A site that mixes aromatic rings with charged side chains asks two things of a binder: it has to cover greasy surface, and it has to give any polar groups it buries a substitute for water. The heme-degrading monooxygenase HmoA from Thermoactinomycetaceae presents such a site, spread across helices, strands and loops.

The target sequence: MYQVNNRIRVDSRDHMGELVERFRQAPERMKKVPGFVSFRLLQAEDGTHLVAETVFESKEDFIRWTESEHFAQAHGERKEQQTRNPATEGFEVLIP

The starting design, a helical minibinder of 81 residues: SSPAERRRALIEANIVINTAIMTMDDKELKAFMGAVREAVEKGMSERETIAAVKRAAPDFGKSELEDIWDAVRVFQEARRQ

Predicted structure:
């Protein structure tokens, strides 16, 4: 199992409310994605950001999902793959 | 723009795009990605880009729209060079 965390900045209370409503149906939508396991949305205690926790059966399933929908891949940008994205982090799940 | 600024713009835009992939249906996502692609390909202005993206994603906040514009601007600049 492979988990990805995305940190999402919150501009305001209104923006946070919009984000929560946008994500409310994400688990159901993501069921169609090959290898999707589960989704959870967390708010940081200081209210500055949300963390979207998404679990896939494998890292390959996550990569396949991102390669078809990723903005940088759609425009042929690949040089930034060597640069770590501090707002996106991947984990191998050791205990489910 | 500097290499560091380009990296930040692409990182933040990727977060917005990943959020869109998780939260939009197929029709909405096609419209949103289409608006972004068109803005890059046609060299659209900041105002035109934000208007097009907001039409496709009316629930986007200010920081999300700015992140998309920053990335669009970076790709537009790259195409001119």
């Amino acid at each position: 199992m492979y988990q990805v965390n995305n940190r999402i900045r919150v501009d305001s209370r209104d923006h946070m409310g919009e984000l929560v409503e946008r994500f409310r149906q994400a688990p159901e939508r993501m069921k169609k994605v090959p290898g999707f396991v589960s989704f959870r949305l967390l708010q940081a205690e200081d209210g500055t950001h949300l963390v979207a926790e998404t679990v896939f059966e494998s890292k390959e399933d996550f990569i396949r999902w991102t390669e078809s929908e990723h903005f940088a891949q759609a425009h042929g940008e690949r040089k930034e793959q060597q640069t770590r994205n501090p707002a996106t982090e991947g984990f191998e799940v050791l205990i489910p | 723009s500097s290499p560091a600024e380009r990296r930040r713009a692409l990182i933040e835009a990727n977060i917005v795009i990943n959020t869109a992939i998780m939260t939009m249906d197929d029709k909405e996502l096609k419209a949103f990605m289409g608006a972004v692609r068109e803005a890059v390909e046609k060299g659209m202005s900041e105002r035109e880009t934000i208007a097009a993206v907001k039409r496709a994603a009316p629930d986007f906040g200010k920081s999300e729209l700015e992140d998309i514009w920053d990335a669009v601007r970076v790709f537009q600049e790259a195409r001119r060079q």

Each trial made an edit to the best design so far and was judged against that design. All structures and binding outcomes here are computational predictions, and none has been measured.

The edit F60->E, in a binder loop, was predicted to be very harmful. The phenylalanine had rested against the target's R22, and with glutamate the binder could no longer be placed reliably. An acid might seem a natural partner for arginine, but the result suggests that this position needs a nonpolar side chain.

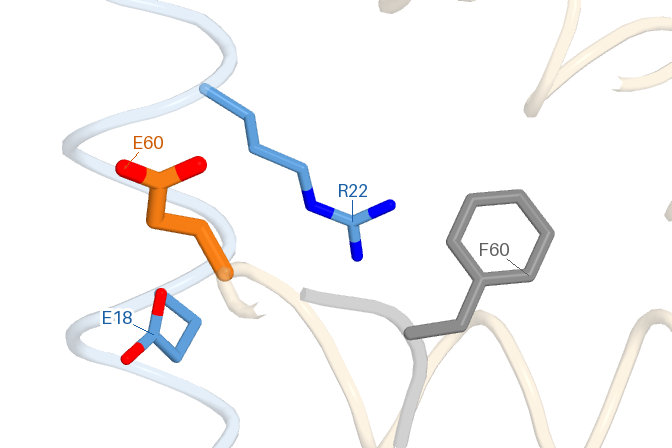
F60->E laid onto the earlier design's pose, with the old side chain in gray, the new one in orange, and target residues E18 and R22 in blue. Here and below, any dashes link polar atoms that lie close in one sampled model; only those that persist from model to model count as bonds in the text.

With F60->L, the binder was predicted to bind more tightly, and the edit was kept. Leucine only grazed the target's R22, but the whole binder shifted. Its N14 met target T66, and its I15 moved from target A87 to F62 and T88, while binder I11 left target N85 and binder E12 lost a salt bridge to target R9. The benefit may have come from this reseating of the first helix.

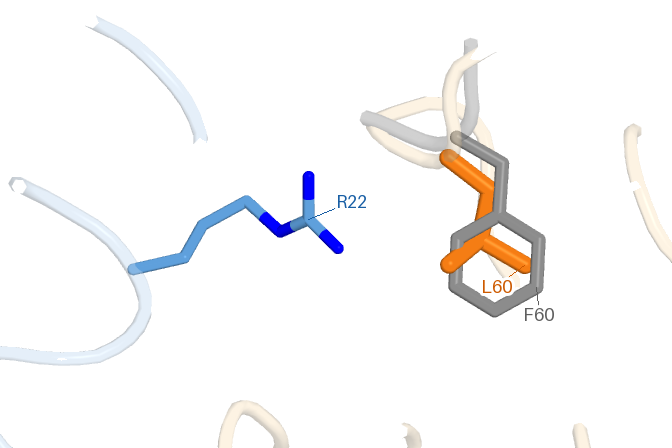
F60->L beside the target's R22.

The predicted effect of T23->D was strongly negative. Threonine, at the end of the binder's first helix, had sat against target R22 and F23, and the aspartate variant had no dependable binding pose. Putting a charge beside the aromatic ring probably cost more than the arginine could repay.

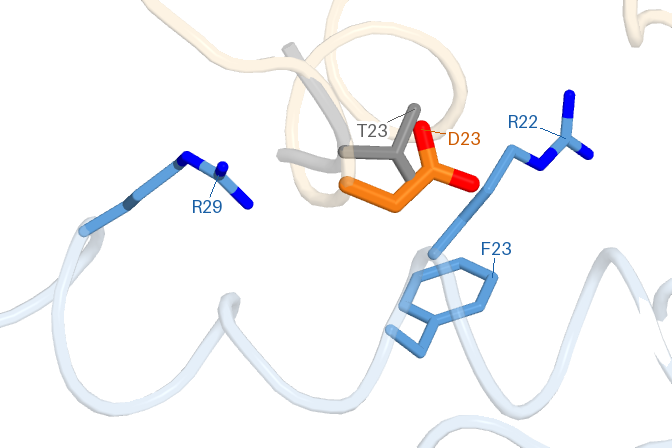
T23->D with target residues R22, F23 and R29.

D59->V was predicted to be harmful. This binder loop residue had hydrogen-bonded through its backbone to target R22, whereas valine simply leaned on the arginine. The pose also shifted, undoing the first helix's contacts with target F62, T66 and T88. New packing on target W65, F71 and A87 apparently did not compensate.

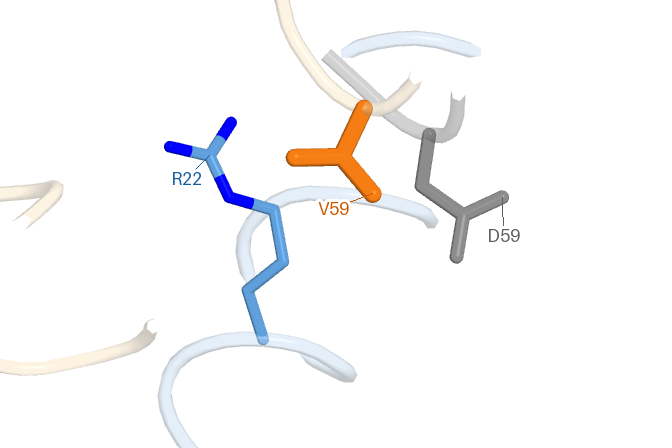
D59->V next to the target's R22.

R8->P was predicted to be harmless, though with no advantage it was not kept. The arginine had touched target T83, while proline only brushed Q81, and a salt bridge appeared between binder R37 and target E69. Proline usually disrupts helices, so its place fairly early in the first helix may have limited the damage.

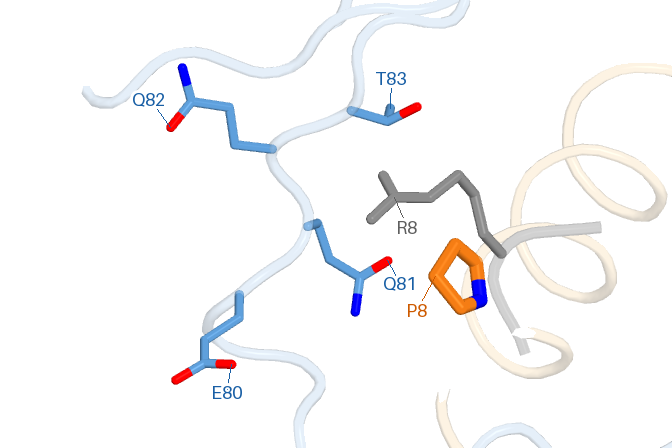
R8->P alongside target residues E80, Q81, Q82 and T83.

The charge reversal E64->K gave a design predicted to bind far more weakly. From the binder's fourth helix, glutamate had formed a salt bridge with target R22 and both packed against and hydrogen-bonded to target H15. Lysine left the binder without a trustworthy pose, plausibly because attraction to the arginine had become repulsion.

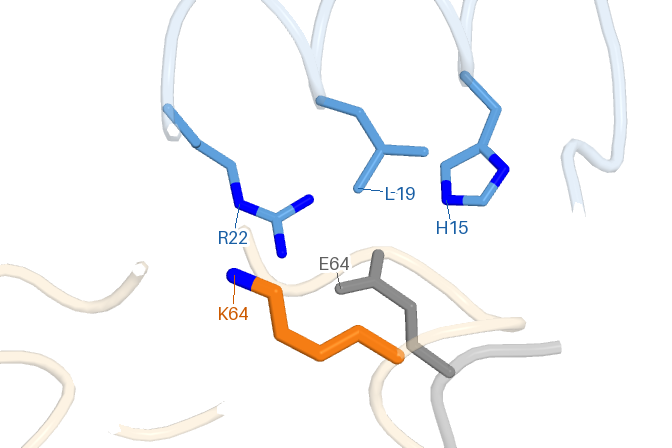
E64->K laid onto the earlier design's pose, with target residues H15, L19 and R22.

G61->T had a negative predicted effect. The loop glycine had only skimmed target D11 and H15. Threonine settled against H15, and the backbone of binder T23 gained a hydrogen bond to target R29. However, binder D59 and K62 lost their backbone bonds to target R22 and D11, and binder S63 left target R9. A branched residue may have distorted a loop that relied on glycine's flexibility.

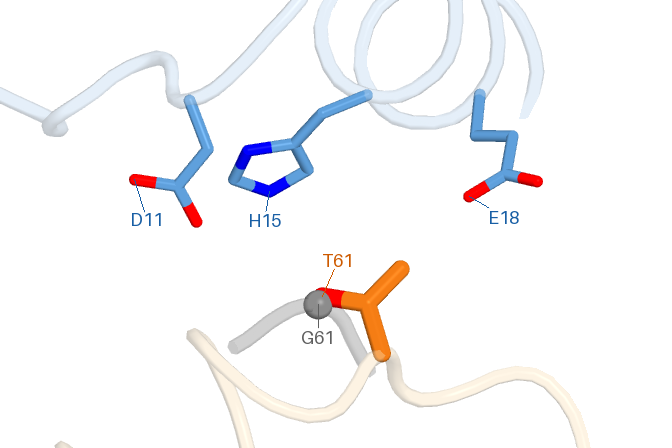
G61->T with target residues D11, H15 and E18.

I11->N, in the first helix, was predicted to weaken binding. Isoleucine had lain against target A74, while asparagine hardly reached Q82. Binder E12 gained a hydrogen bond to target N85, but binder N14 lost its packing on target T66. The likely cost was giving up a nonpolar contact for an amide with no good partner.

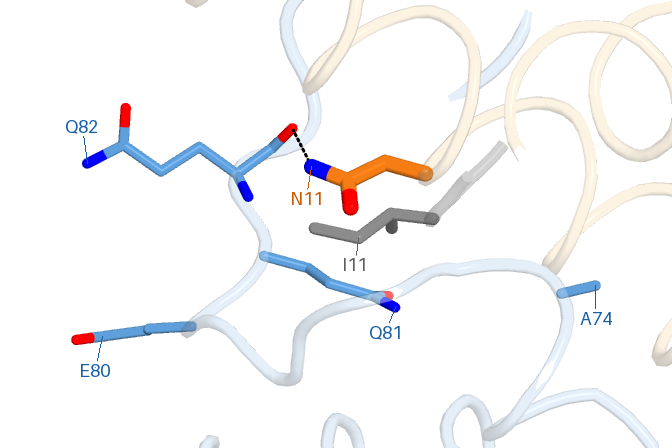
I11->N with target residues A74, E80, Q81 and Q82.

T23->W was predicted to be very harmful. Threonine's fit against target R22 and F23 gave way to a complex that could not be modelled with confidence. Since both a small acid and a large aromatic fared badly, this spot appears to be sensitive to bulk as well as charge.

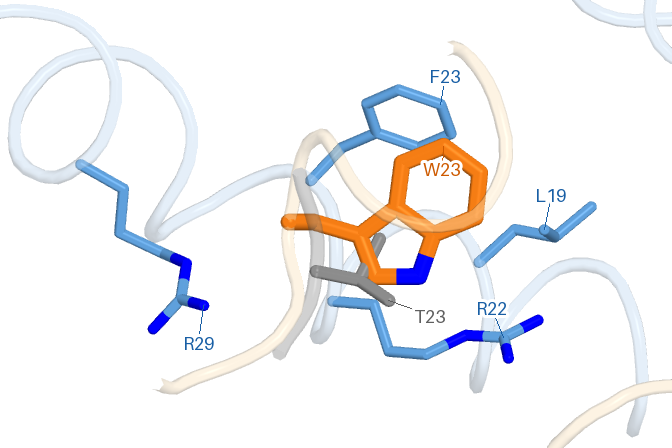
T23->W among target residues L19, R22, F23 and R29.

The N18->T variant was predicted to bind more weakly. Asparagine had reached from the first helix to hydrogen-bond with the backbone of target W65. Threonine still touched W65 but bonded to target H70 instead, while binder T19 met target I8 and binder N14 lost its packing on target T66. The longer amide's bond to the target backbone seems to have been worth more than its replacements.

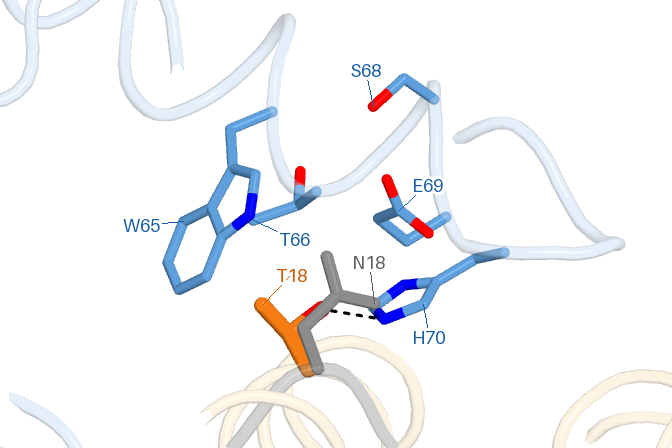
N18->T with target residues W65, T66, S68, E69 and H70.

For S63->N, the predicted effect was negative. Serine had nestled against target R9 and held D11 through both backbone and side chain. Asparagine kept a side-chain bond to D11 but lay against target H15. Its binder neighbours suffered too: K62 lost its bond to D11, E64 its packing on H15, and E66 its salt bridge to R9. The larger residue probably crowded this polar network.

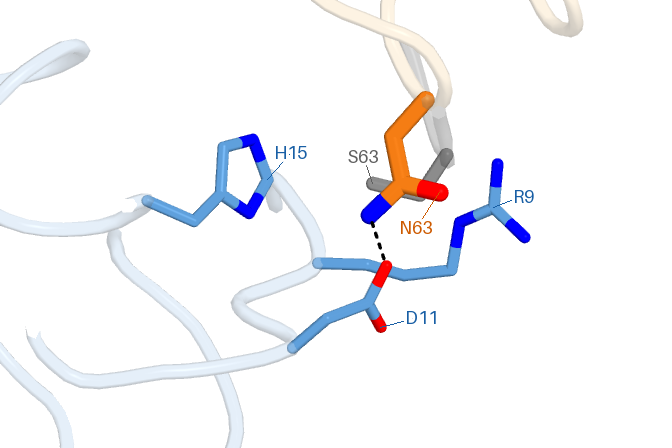
S63->N with target residues R9, D11 and H15.

R37->L, in the second helix, was predicted to be strongly harmful. Both side chains packed against target F71. Elsewhere, binder S63 lost contact with target R9, and binder T23 gained a backbone hydrogen bond to target R29. These modest changes do not explain so large an effect.

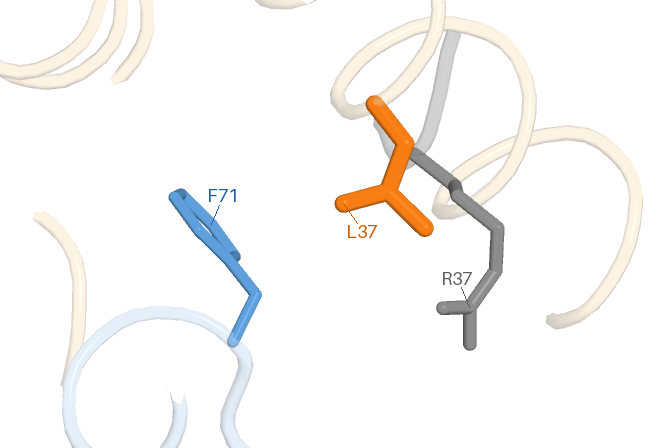
R37->L beside the target's F71.

I15->V was predicted to be helpful and was carried forward. Valine, shorter by one carbon, retained the contacts with target F62 and T88 and added N6. Binder I11 now reached F62 as well, and the backbone of binder M22 bonded to target R29. Trimming the side chain may have let the first helix sit more snugly.

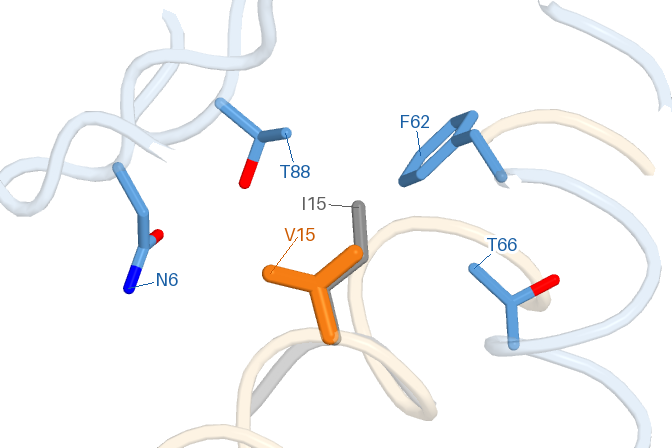
I15->V with target residues N6, F62, T66 and T88.

G61->T, tried again on the design carrying V15, was predicted to be very harmful. Where glycine had made only glancing contact, threonine packed against target H15 and hydrogen-bonded to it. Yet binder D59 again lost its backbone bond to target R22, while binder M22 and V36 parted from target A26 and F71, respectively. In both backgrounds, a local gain seems to have disturbed the wider fit.

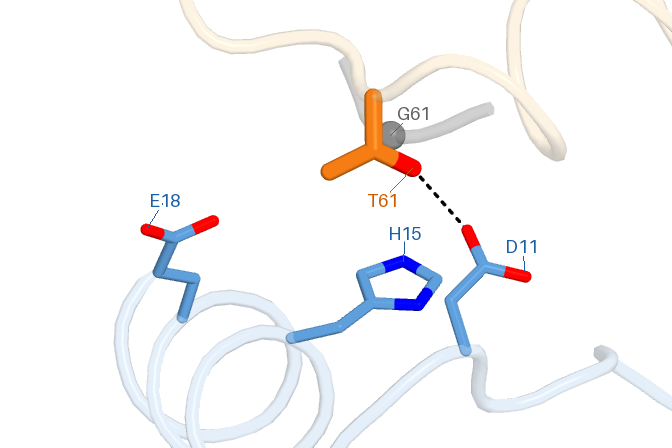
G61->T near target residues D11, H15 and E18.

L29->E had a positive predicted effect and became part of the best design so far. Leucine, in the second helix, had made no consistent contact with the target. Glutamate sat near the like charge of target E69, and binder M22 lost its backbone bond to target R29. Neither change accounts for the improvement.

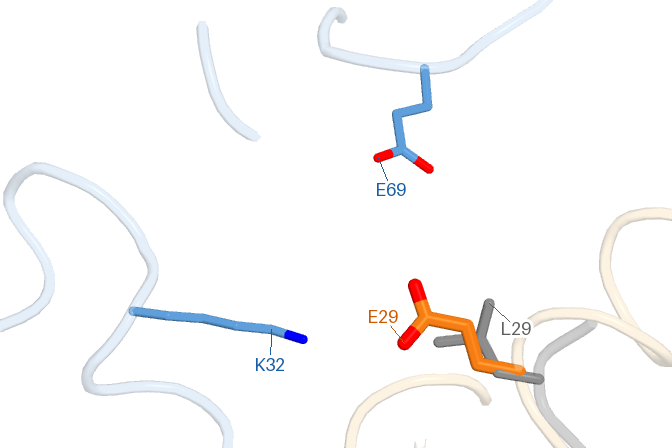
L29->E with target residues K32 and E69.

V15->I, which restored the starting residue, was predicted to weaken binding. Isoleucine kept target F62 and T88 but exchanged N6 for T66. Binder I11 came away from F62, although binder S63 gained a bond to the backbone of target R9. This agreed with the earlier comparison, suggesting that the extra carbon hindered neighbouring packing.

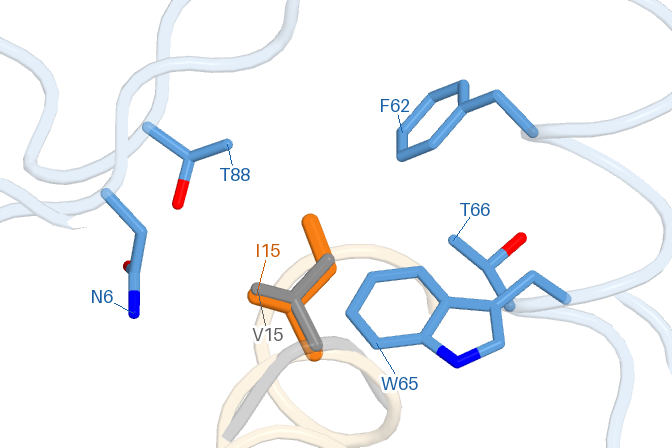
V15->I with target residues N6, F62, W65, T66 and T88.

I21->H was predicted to be harmful. Neither residue at this first-helix position made a lasting contact with the target, and binder D59 lost its backbone hydrogen bond to target R22. The contacts offer no direct explanation, though histidine may have suited the binder's own packing less well.

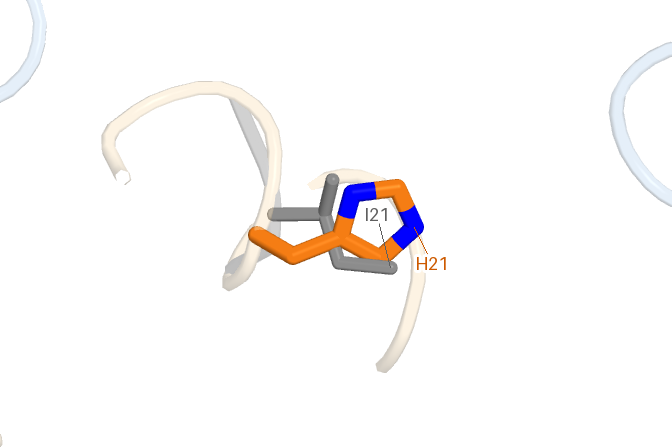
I21->H, with no target residue close enough to be drawn.

With V15->H, the design was predicted to bind more weakly. Histidine kept valine's partners, added target V4 and W65, and hydrogen-bonded to target T88, which binder E12 now also touched. Meanwhile, binder T19's hydrogen bond to target N6 became simple packing. Despite touching more of the target, the polar ring was probably too large for a space where even isoleucine trailed valine.

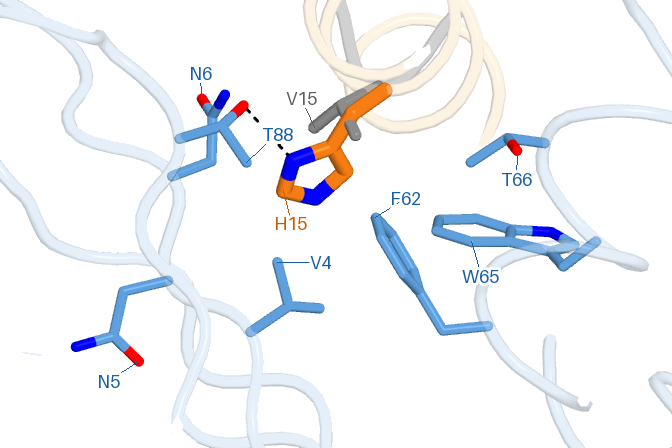
V15->H among target residues V4, N6, F62, W65 and T88.

The best design overall carried F60->L + I15->V + L29->E. It was predicted to bind far more tightly than the starting design, and its interface was modelled with confidence.

Its sequence: SSPAERRRALIEANVVINTAIMTMDDKEEKAFMGAVREAVEKGMSERETIAAVKRAAPDLGKSELEDIWDAVRVFQEARRQ

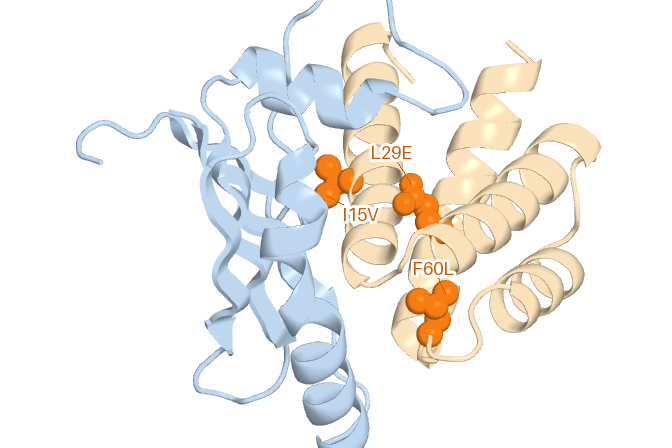
The whole final complex, with the target in pale blue, the binder in pale orange, and side chains that differ from the start as orange spheres.

Against HmoA, the predictions favor a first helix with closely fitted side chains. That means nonpolar I11 and compact V15 at target F62, an N18 amide reaching the backbone of target W65, and a small, neutral T23 against target R22 and F23. In the final model, binder M22 also sat among target F23, F39 and W65, while binder M33, V36, R37, V40 and F75 gathered around target F71. Of those positions only 37 was varied, and arginine was strongly preferred to leucine.

On the polar side, the predictions favor a small S63 bonding to target D11 and an acidic E64 facing target H15 and R22. The binder's E66 and D67, both unedited, paired with target R9. The preceding binder loop did best with leucine at 60 and with D59 and G61 retained, while I21 and E29 were preferred for reasons the contacts left unclear. The changes to avoid, by these predictions, are extra bulk at binder positions 15, 23, 61 and 63, an acid at 23 or 60, and a positive charge at 64.